The starting design was a 123-residue nanobody (VHH) directed against a C-type lysozyme inhibitor domain-containing protein from Burkholderiales. All structures and binding outcomes described here were predicted computationally, and none was measured in an assay.

Target sequence: MRSVHAWGGVLALATGLACAQGGKPPKAEKKSQPQEVSLSCEAVYLPARTTWTRLVRIGYDQQRVRTVQIDGVPVYTFNVRDTVILTSTDNERIQIDTAAQTWSSDFRGAATSQGRCERR

Starting design: AVQLQASGGGFVQPGGSLRLSCAASGFTSSLKVVGWFRQAPGKEREFVSAISLNGGLTYYADSVKGRFTISRDNSKNTVYLQMNSLRAEDTATYYCAAATDIGPLHPEFPKYWGQGTQVTVSS

The two are predicted to dock like this:
Amino acid sequence: MRSVHAWGGVLALATGLACAQGGKPPKAEKKSQPQEVSLSCEAVYLPARTTWTRLVRIGYDQQRVRTVQIDGVPVYTFNVRDTVILTSTDNERIQIDTAAQTWSSDFRGAATSQGRCERR
Amino acid sequence: AVQLQASGGGFVQPGGSLRLSCAASGFTSSLKVVGWFRQAPGKEREFVSAISLNGGLTYYADSVKGRFTISRDNSKNTVYLQMNSLRAEDTATYYCAAATDIGPLHPEFPKYWGQGTQVTVSS
């Protein structure tokens, strides 16, 4: 009964071990390796029409957003709704849509920004 | 508290170069963005350039892109503005400014300002 698997008696046999080991070991076994997405967003601020590059790093664990960094600085308070990350800094309320790859923000009522992001 | 000391201004002919320095002292670990504004007589203060201290991203006003370069040294307590291909319209008092939050360096919200340094571009 156990020899049901033994039929793998092909050459693989001599390398019979290979059959079990030929599988992709678990790149999924990077279990402790959260996925990261990096976005580079070109935000155009109005009314001044100045462009600022904003860097966003998003750390995922099991498809959930666990960490957010903006311009290299961790942001610890954020909400996620569908594909949109909602967060703020002292001066800025920020929305990032990771599916549409867009950025928008409000800088203390003195400026607003919109822009597109590119994955890096 | 943080003190910012700007230096390097001077008189230069059109097409010339100057390098401004902004030395920061005090509790500099609180800084996130450092940059430069300028103000000519009778005009509003305008943004020139900034550098994000986390990651080194640089930003430029359209009027100076390709001519000015912002950088910081290894100590990370001094930021430089290399100004090349200077024009008469670059004549202004240049101010170093810094913020303790990330994001654009808006003229109303930098936490710290240095004293100005004069740049005069004339024949």

Residues were numbered sequentially along each chain, without an antibody numbering scheme. In the starting model, the binder lay across several target strands and their adjoining loops. Target W52 was surrounded by binder F47 from the framework, A50 and Y59 from CDR2, and P104 and L105 from CDR3. Binder Y59 also hydrogen-bonded to the backbone of target T53. Nearby, binder L57 met target L55, while binder K32 and N54 touched target V73.

CDR3 supplied the other main contacts. Its I102 rested against target I70, D71, V73 and T89, and its D101 hydrogen-bonded to the target loop spanning T89 to N91. Binder P104, H106 and F109 gathered around target F107. Each candidate was made from, and compared with, the best design up to that point, termed the parent sequence.

## Candidate 1: F109M

Computationally, the binder carrying F109M bound unfavorably compared with the parent sequence. In CDR3, F109 had lain against target F107, R108 and A110, and the methionine variant could not be placed reliably on the target. A flat, rigid ring may suit this patch better than a flexible chain, even a hydrophobic one. F109 was retained.

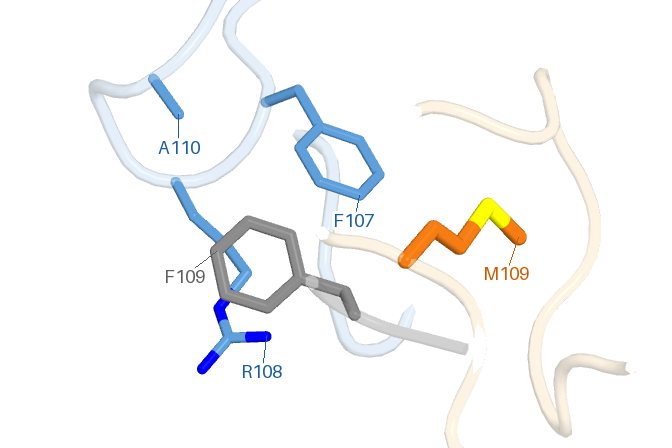
Binder F109M beside target F107, R108 and A110, with the old side chain in gray, the new one in orange and target residues in blue. Each close-up shows one of several predicted models, with close polar atoms joined by dashes; some don't hold up in repeat predictions, and the text doesn't count them.

## Candidate 2: Y59F

Following Y59F, predicted binding to the target was greatly reduced. This CDR2 tyrosine had contacted target W52 and T53 and hydrogen-bonded to the T53 backbone. No dependable complex was obtained with phenylalanine, which lacks only the hydroxyl group. The hydrogen bond therefore probably helped to position CDR2 against the target strand, and Y59 was kept.

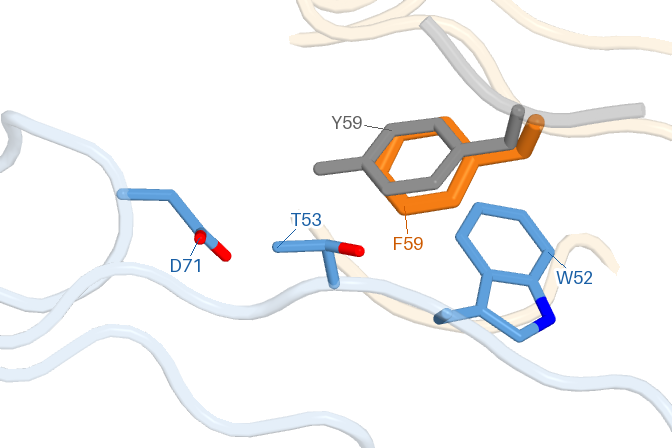
Binder Y59F with target W52, T53 and D71.

## Candidate 3: G55T

Introduced into the parent sequence, G55T produced a large predicted gain in binding. The CDR2 glycine had made no persistent contact, whereas threonine rested against target L55 and D71. Elsewhere, binder V33 gained contact with target W52 and binder L57 with target T53, while binder N54 lost contact with target G72.

A small branched side chain with both methyl and hydroxyl groups plausibly suited the space between a leucine and an aspartate. Replacing glycine may also have stiffened the loop. This candidate became the parent sequence.

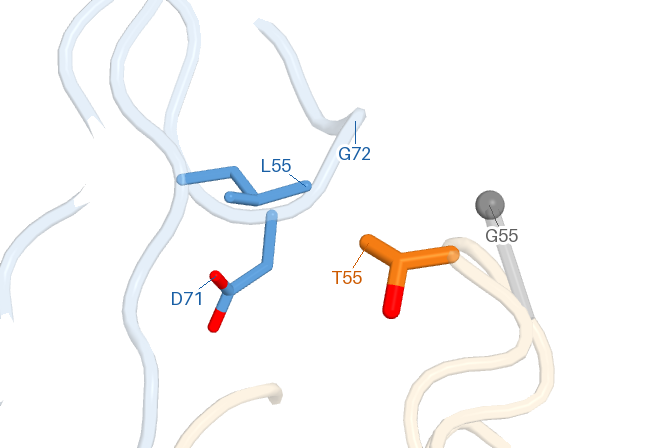
Binder G55T with target L55, D71 and G72.

## Candidate 4: P107E

Against the parent sequence, P107E was predicted to bind far more weakly. Binder P107 in CDR3 had no sustained contact with the target, and the variant's placement was uncertain, so contacts did not explain the loss. Proline restricts the backbone and may have held the loop in a shape that presented its neighbors to the target. The substitution was discarded.

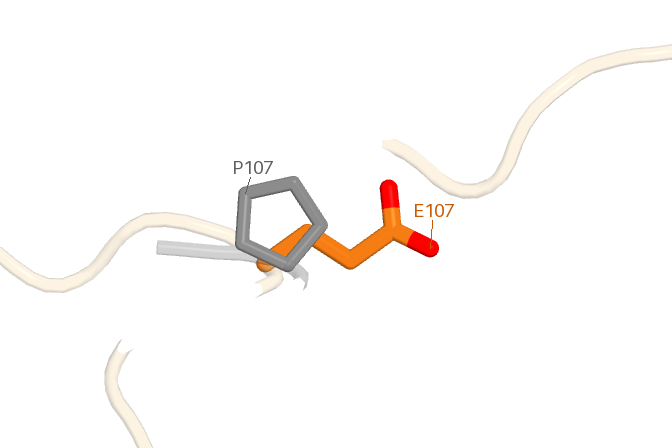
Binder P107E, with no target residue near enough to be drawn.

## Candidate 5: Y59L

In the computation, the binder carrying Y59L bound much less favorably than the parent sequence. Leucine offered neither the ring that had lain against target W52 and T53 nor a hydroxyl for the T53 backbone, and no well-defined complex emerged. Together with Y59F, this suggested that hydrophobicity alone was insufficient at this CDR2 position. Tyrosine was again retained.

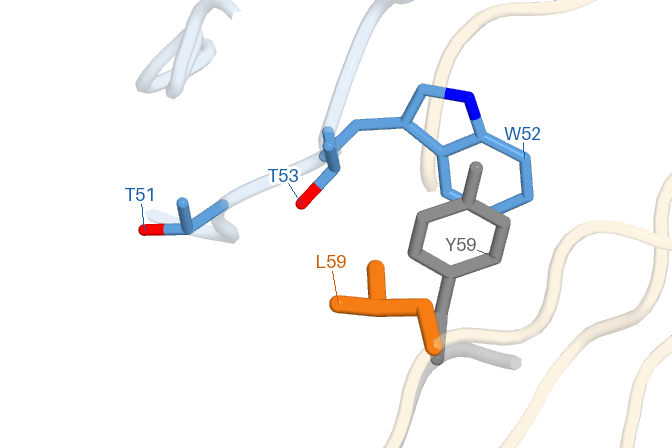
Binder Y59L with target T51, W52 and T53.

## Candidate 6: L57I, H106L and P107E

Following L57I, H106L and P107E, modelled binding was sharply reduced. In the parent sequence, L57 of CDR2 had contacted target T53 and L55, and H106 of CDR3 had contacted target F107. The variant gave no trustworthy binding geometry. Because P107E had caused a large predicted loss by itself, it could account for this result, leaving the effects of the other two substitutions unresolved. The combination was not carried forward.

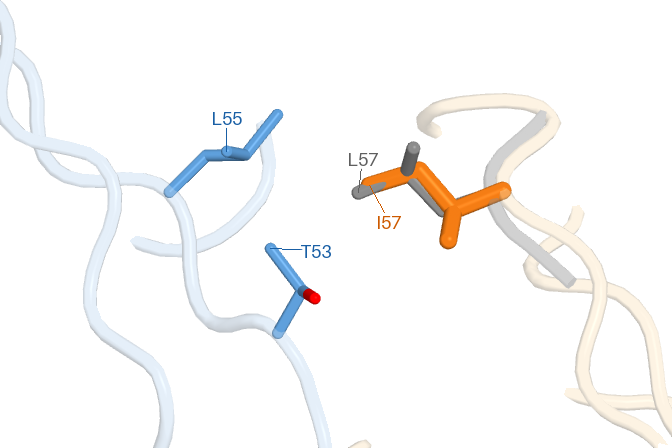
Binder L57I with target T53 and L55.

## Candidate 7: I102F, P104R and F109P

Introduced together, I102F, P104R and F109P produced a large loss in predicted binding. All three altered CDR3 contact residues: I102 had met target I70, D71, V73 and T89; P104 had met target Y45, W52 and F107; and F109 had met target F107, R108 and A110.

The variant could not be positioned with confidence and was dropped. Added bulk at position 102, a charge among aromatic rings at 104 and the loss of the aromatic side chain at 109 were all plausible causes, but could not be separated.

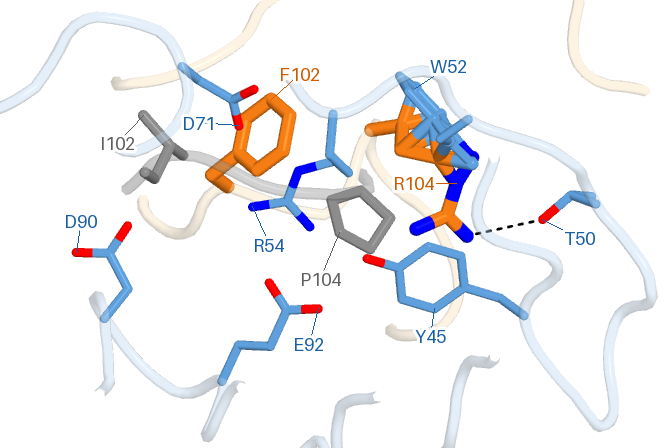
Binder P104R and I102F with target Y45, T50, W52, R54, D71, D90 and E92.

## Candidate 8: A50L, I102H and G103D

Relative to the parent sequence, predicted binding with A50L, I102H and G103D was far weaker. Binder A50 had sat against target W52, I102 had occupied a partly hydrophobic patch, and G103 in CDR3 had only grazed target W52, R54, D71 and E92.

Without a reliable model of the variant, the cause remained open. Leucine may have crowded target W52, histidine may have fitted the patch poorly, or aspartate may have been repelled by target D71 and E92. None was adopted.

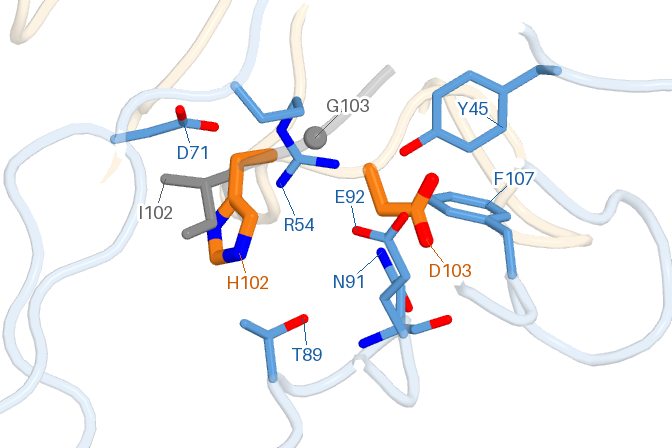
Binder I102H and G103D, superposed on the parent's pose, with target Y45, R54, D71, T89, N91, E92 and F107.

## Candidate 9: P104I

Computationally, the binder carrying P104I bound very unfavorably compared with the parent sequence. P104 had nestled among target Y45, W52 and F107, and no convincing arrangement was found for the isoleucine variant. Proline rings often stack well on aromatic faces while also fixing the backbone, and a branched hydrophobic side chain may have reproduced neither role. P104 was kept.

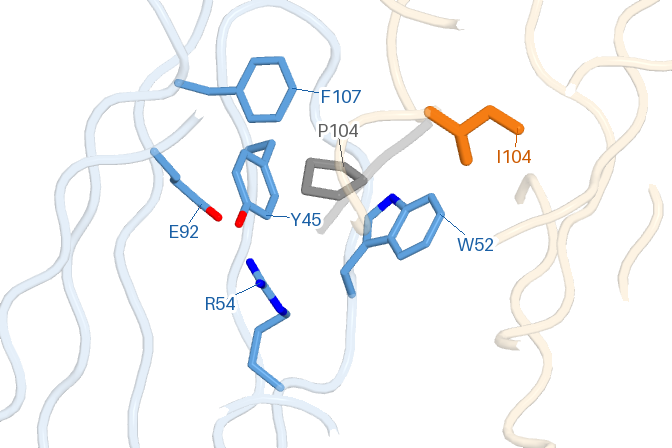
Binder P104I, superposed on the parent's pose, with target Y45, W52, R54, E92 and F107.

## Candidate 10: D101Q, L105V and F109Y

Following D101Q, L105V and F109Y, all in CDR3, computed binding was greatly reduced. Binder D101 had hydrogen-bonded to target T89 and the backbone of D90 and N91, although it lay close to the like charge of D90. Binder L105 had touched target W52, and F109 had covered the patch around target F107.

The new contacts could not be determined. The shorter valine or the added tyrosine hydroxyl may have disturbed packing, but no single substitution could be held responsible. The parent sequence was unchanged.

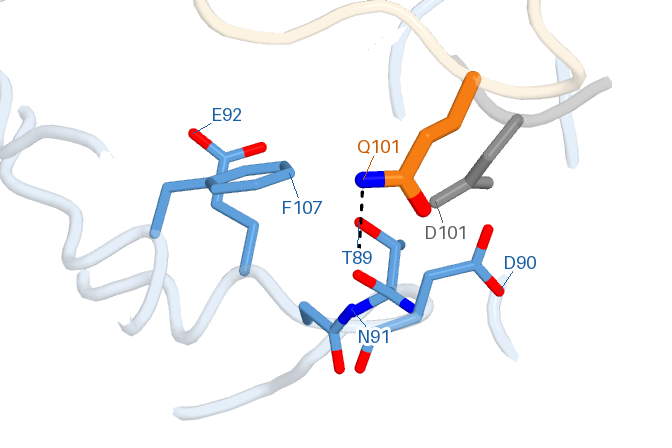
Binder D101Q with target T89, D90, N91, E92 and F107.

## Candidate 11: K32R, I102T and P110A

Introduced into the parent sequence, K32R, I102T and P110A produced essentially no net change in predicted binding. In CDR1, arginine touched target V73 as lysine had. Binder T102 kept contact with target D71 and V73, lost I70 and T89, and formed hydrogen bonds to target R54 and D71. Binder position 110 in CDR3 made no lasting contact in either form.

Binder F109 also reached target N91, while packing was lost between binder Y59 and target T53 and between binder D101 and target D90. New polar interactions may have offset the lost packing. The candidate was not carried forward.

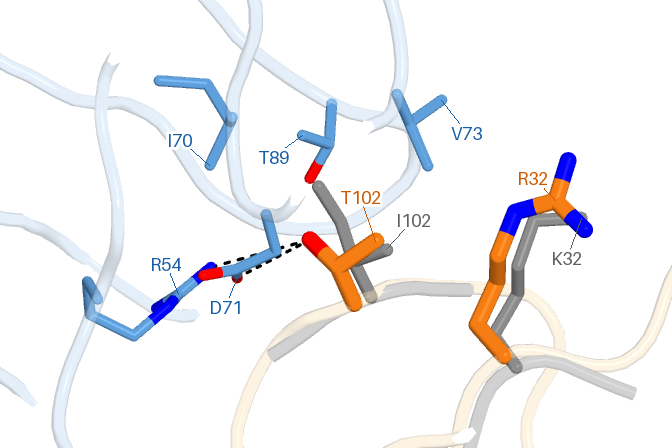
Binder I102T and K32R with target R54, I70, D71, V73 and T89.

## Candidate 12: N54Y, D101Y and F109W

Against the parent sequence, the combination of N54Y, D101Y and F109W was predicted to bind far more weakly. Binder N54 had hydrogen-bonded to the backbone of target D71, whereas Y54 leaned on target V73. Binder Y101 gave up the hydrogen bonds to target T89, D90 and N91 and lay against target F107. Binder W109 kept target F107 and A110 but exchanged R108 for A111.

Binder F47 gained contact with target T50, but binder K32, V33 and T55 lost their contacts with target V73, W52 and L55, respectively. The three larger side chains may together have shifted the binder at the expense of its polar anchors. They were discarded.

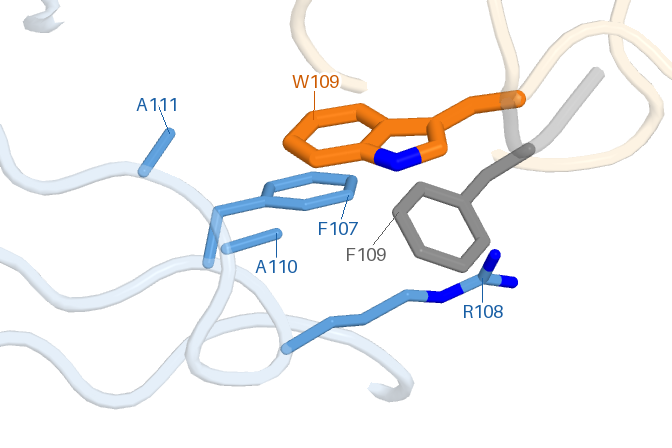
Binder F109W with target F107, R108, A110 and A111.

## Candidate 13: L57I, H106L and P110A

Computationally, the binder carrying L57I, H106L and P110A bound favorably compared with the parent sequence. The substituted positions kept their partners: I57 contacted target T53 and L55, L106 contacted target F107, and binder A110 had no stable contact. Binder D101 gained a hydrogen bond to target N91, and binder F109 packed against the same residue, while binder V33 lost contact with target W52.

The gain may have reflected a closer hydrophobic fit or a small adjustment of CDR3, and could not be assigned to one substitution. Since candidate 6 had shared L57I and H106L, the result further implicated P107E in that earlier loss. This candidate became the parent sequence.

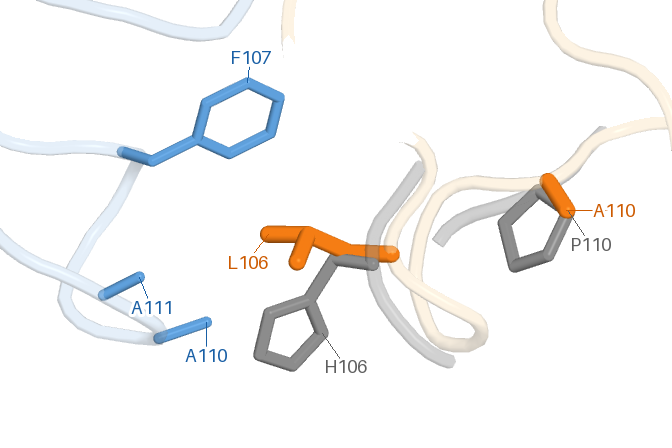
Binder H106L and P110A with target F107, A110 and A111.

## Candidate 14: D101Q

Following D101Q, predicted binding was essentially unaltered. Glutamine preserved the contact with target D90 and the hydrogen bond to target N91, removed the close pairing of negative charges, and reached target F107. Binder E108 also gained contact with target A110. The repulsion thus appeared to be either minor or balanced by other effects, and D101Q alone seemed unlikely to explain candidate 10. Aspartate was retained.

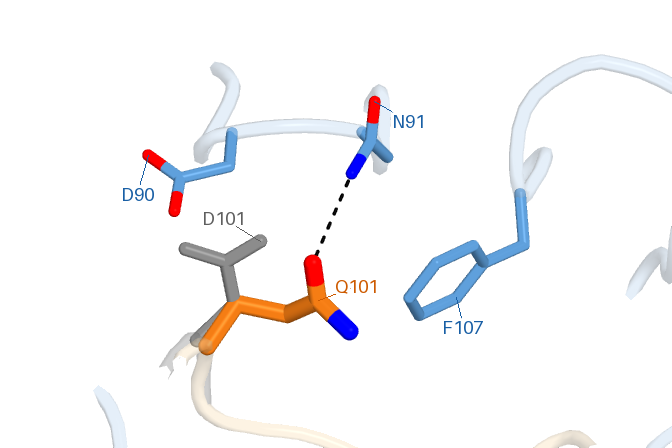
Binder D101Q with target D90, N91 and F107.

## Candidate 15: K32E, A50Y and G103D

Introduced together, K32E, A50Y and G103D produced a large loss in modelled binding. In the parent sequence, K32 had only brushed target V73, A50 had contacted target W52, and G103 had lain just within reach of target W52, R54, D71 and E92.

The variant had no reliable placement and was dropped. Like candidate 8, it combined a larger residue at position 50 with aspartate at 103. Crowding or charge repulsion was again plausible, although neither change was tested alone.

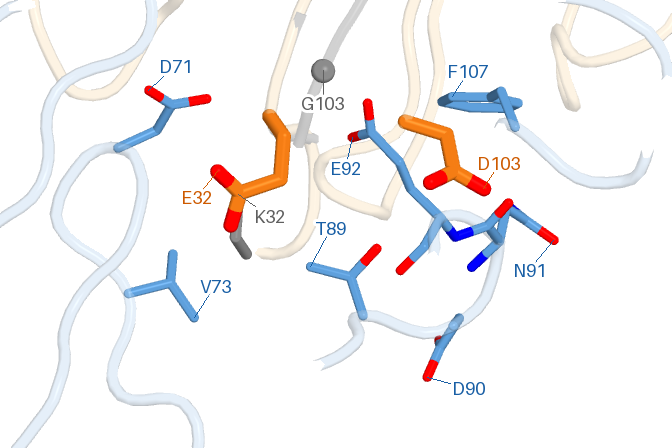
Binder G103D and K32E, superposed on the parent's pose, with target D71, V73, T89, D90, N91, E92 and F107.

## Candidate 16: N54D

Relative to the parent sequence, predicted binding with N54D was weaker. The CDR2 asparagine had hydrogen-bonded to the backbone of target D71, whereas aspartate made only marginal contact with target D71 and V73. Although similar in size, aspartate lacks the amide hydrogen-bond donor and brought a negative charge near an acidic residue, either of which could explain the loss. N54 was kept.

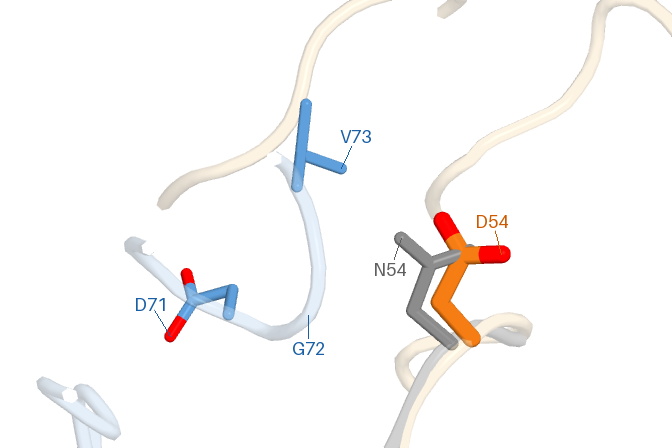
Binder N54D with target D71, G72 and V73.

## Candidate 17: F109V

In the computation, the binder carrying F109V bound less favorably than the parent sequence. Phenylalanine had spanned target N91, F107, R108 and A110, while valine reached only F107. As with F109M, a non-aromatic hydrophobic residue appeared unable to replace the broad ring, and the substitution was not adopted.

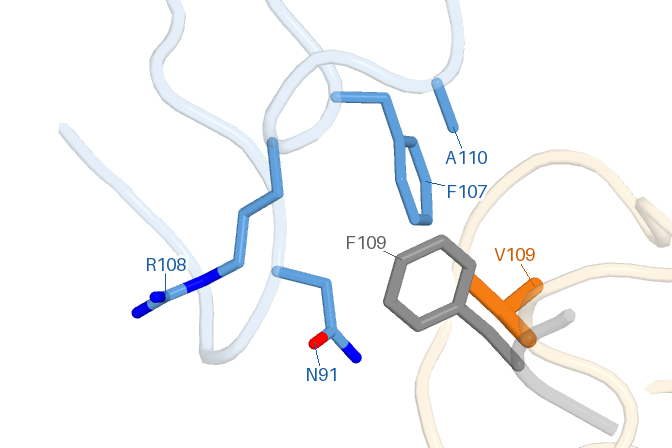
Binder F109V with target N91, F107, R108 and A110.

## Final design and interface preferences

The best design was candidate 13, which carried G55T, L57I, H106L and P110A. It was predicted to bind far better than the starting design, and its interface was modelled with confidence.

Final design: AVQLQASGGGFVQPGGSLRLSCAASGFTSSLKVVGWFRQAPGKEREFVSAISLNTGITYYADSVKGRFTISRDNSKNTVYLQMNSLRAEDTATYYCAAATDIGPLLPEFAKYWGQGTQVTVSS

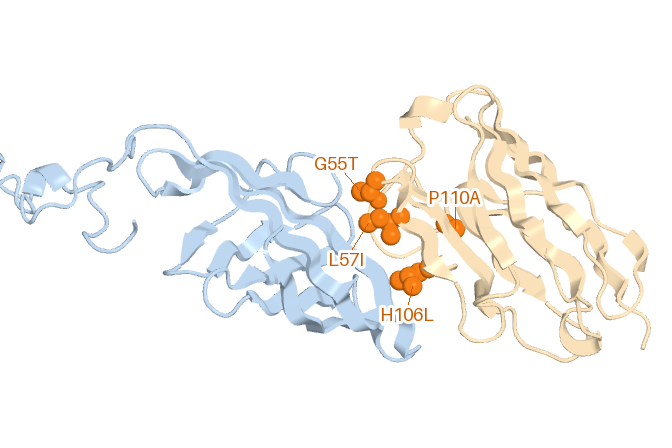
The final complex, with the target in pale blue, the binder in pale orange and side chains that differ from the starting design as orange spheres.

The predictions favored a binder that closely covered target W52 and F107. Binder F47, A50 and Y59 met the first, L106 and F109 met the second, and P104 bridged both along with target Y45. Single substitutions supported tyrosine at position 59, with its hydrogen bond to the target backbone, proline at 104 and phenylalanine at 109. Proline was also strongly preferred to glutamate at binder position 107, perhaps for loop shape.

Around this core, the predictions favored threonine over glycine at binder position 55, against target L55 and D71, and a neutral amide at position 54. Position 57 worked with an aliphatic side chain, and position 101 accepted aspartate or glutamine, both hydrogen-bonding to target N91. Position 102 suited a compact branched residue, either isoleucine or, in one combination, threonine.

The predictions argued against removing the Y59 hydroxyl, trading the F109 ring for a non-aromatic chain, or placing an acid at position 54. On the weaker evidence of combined substitutions, they also favored keeping binder positions 50 and 103 small and avoiding aromatic bulk at 54, 101 and 102.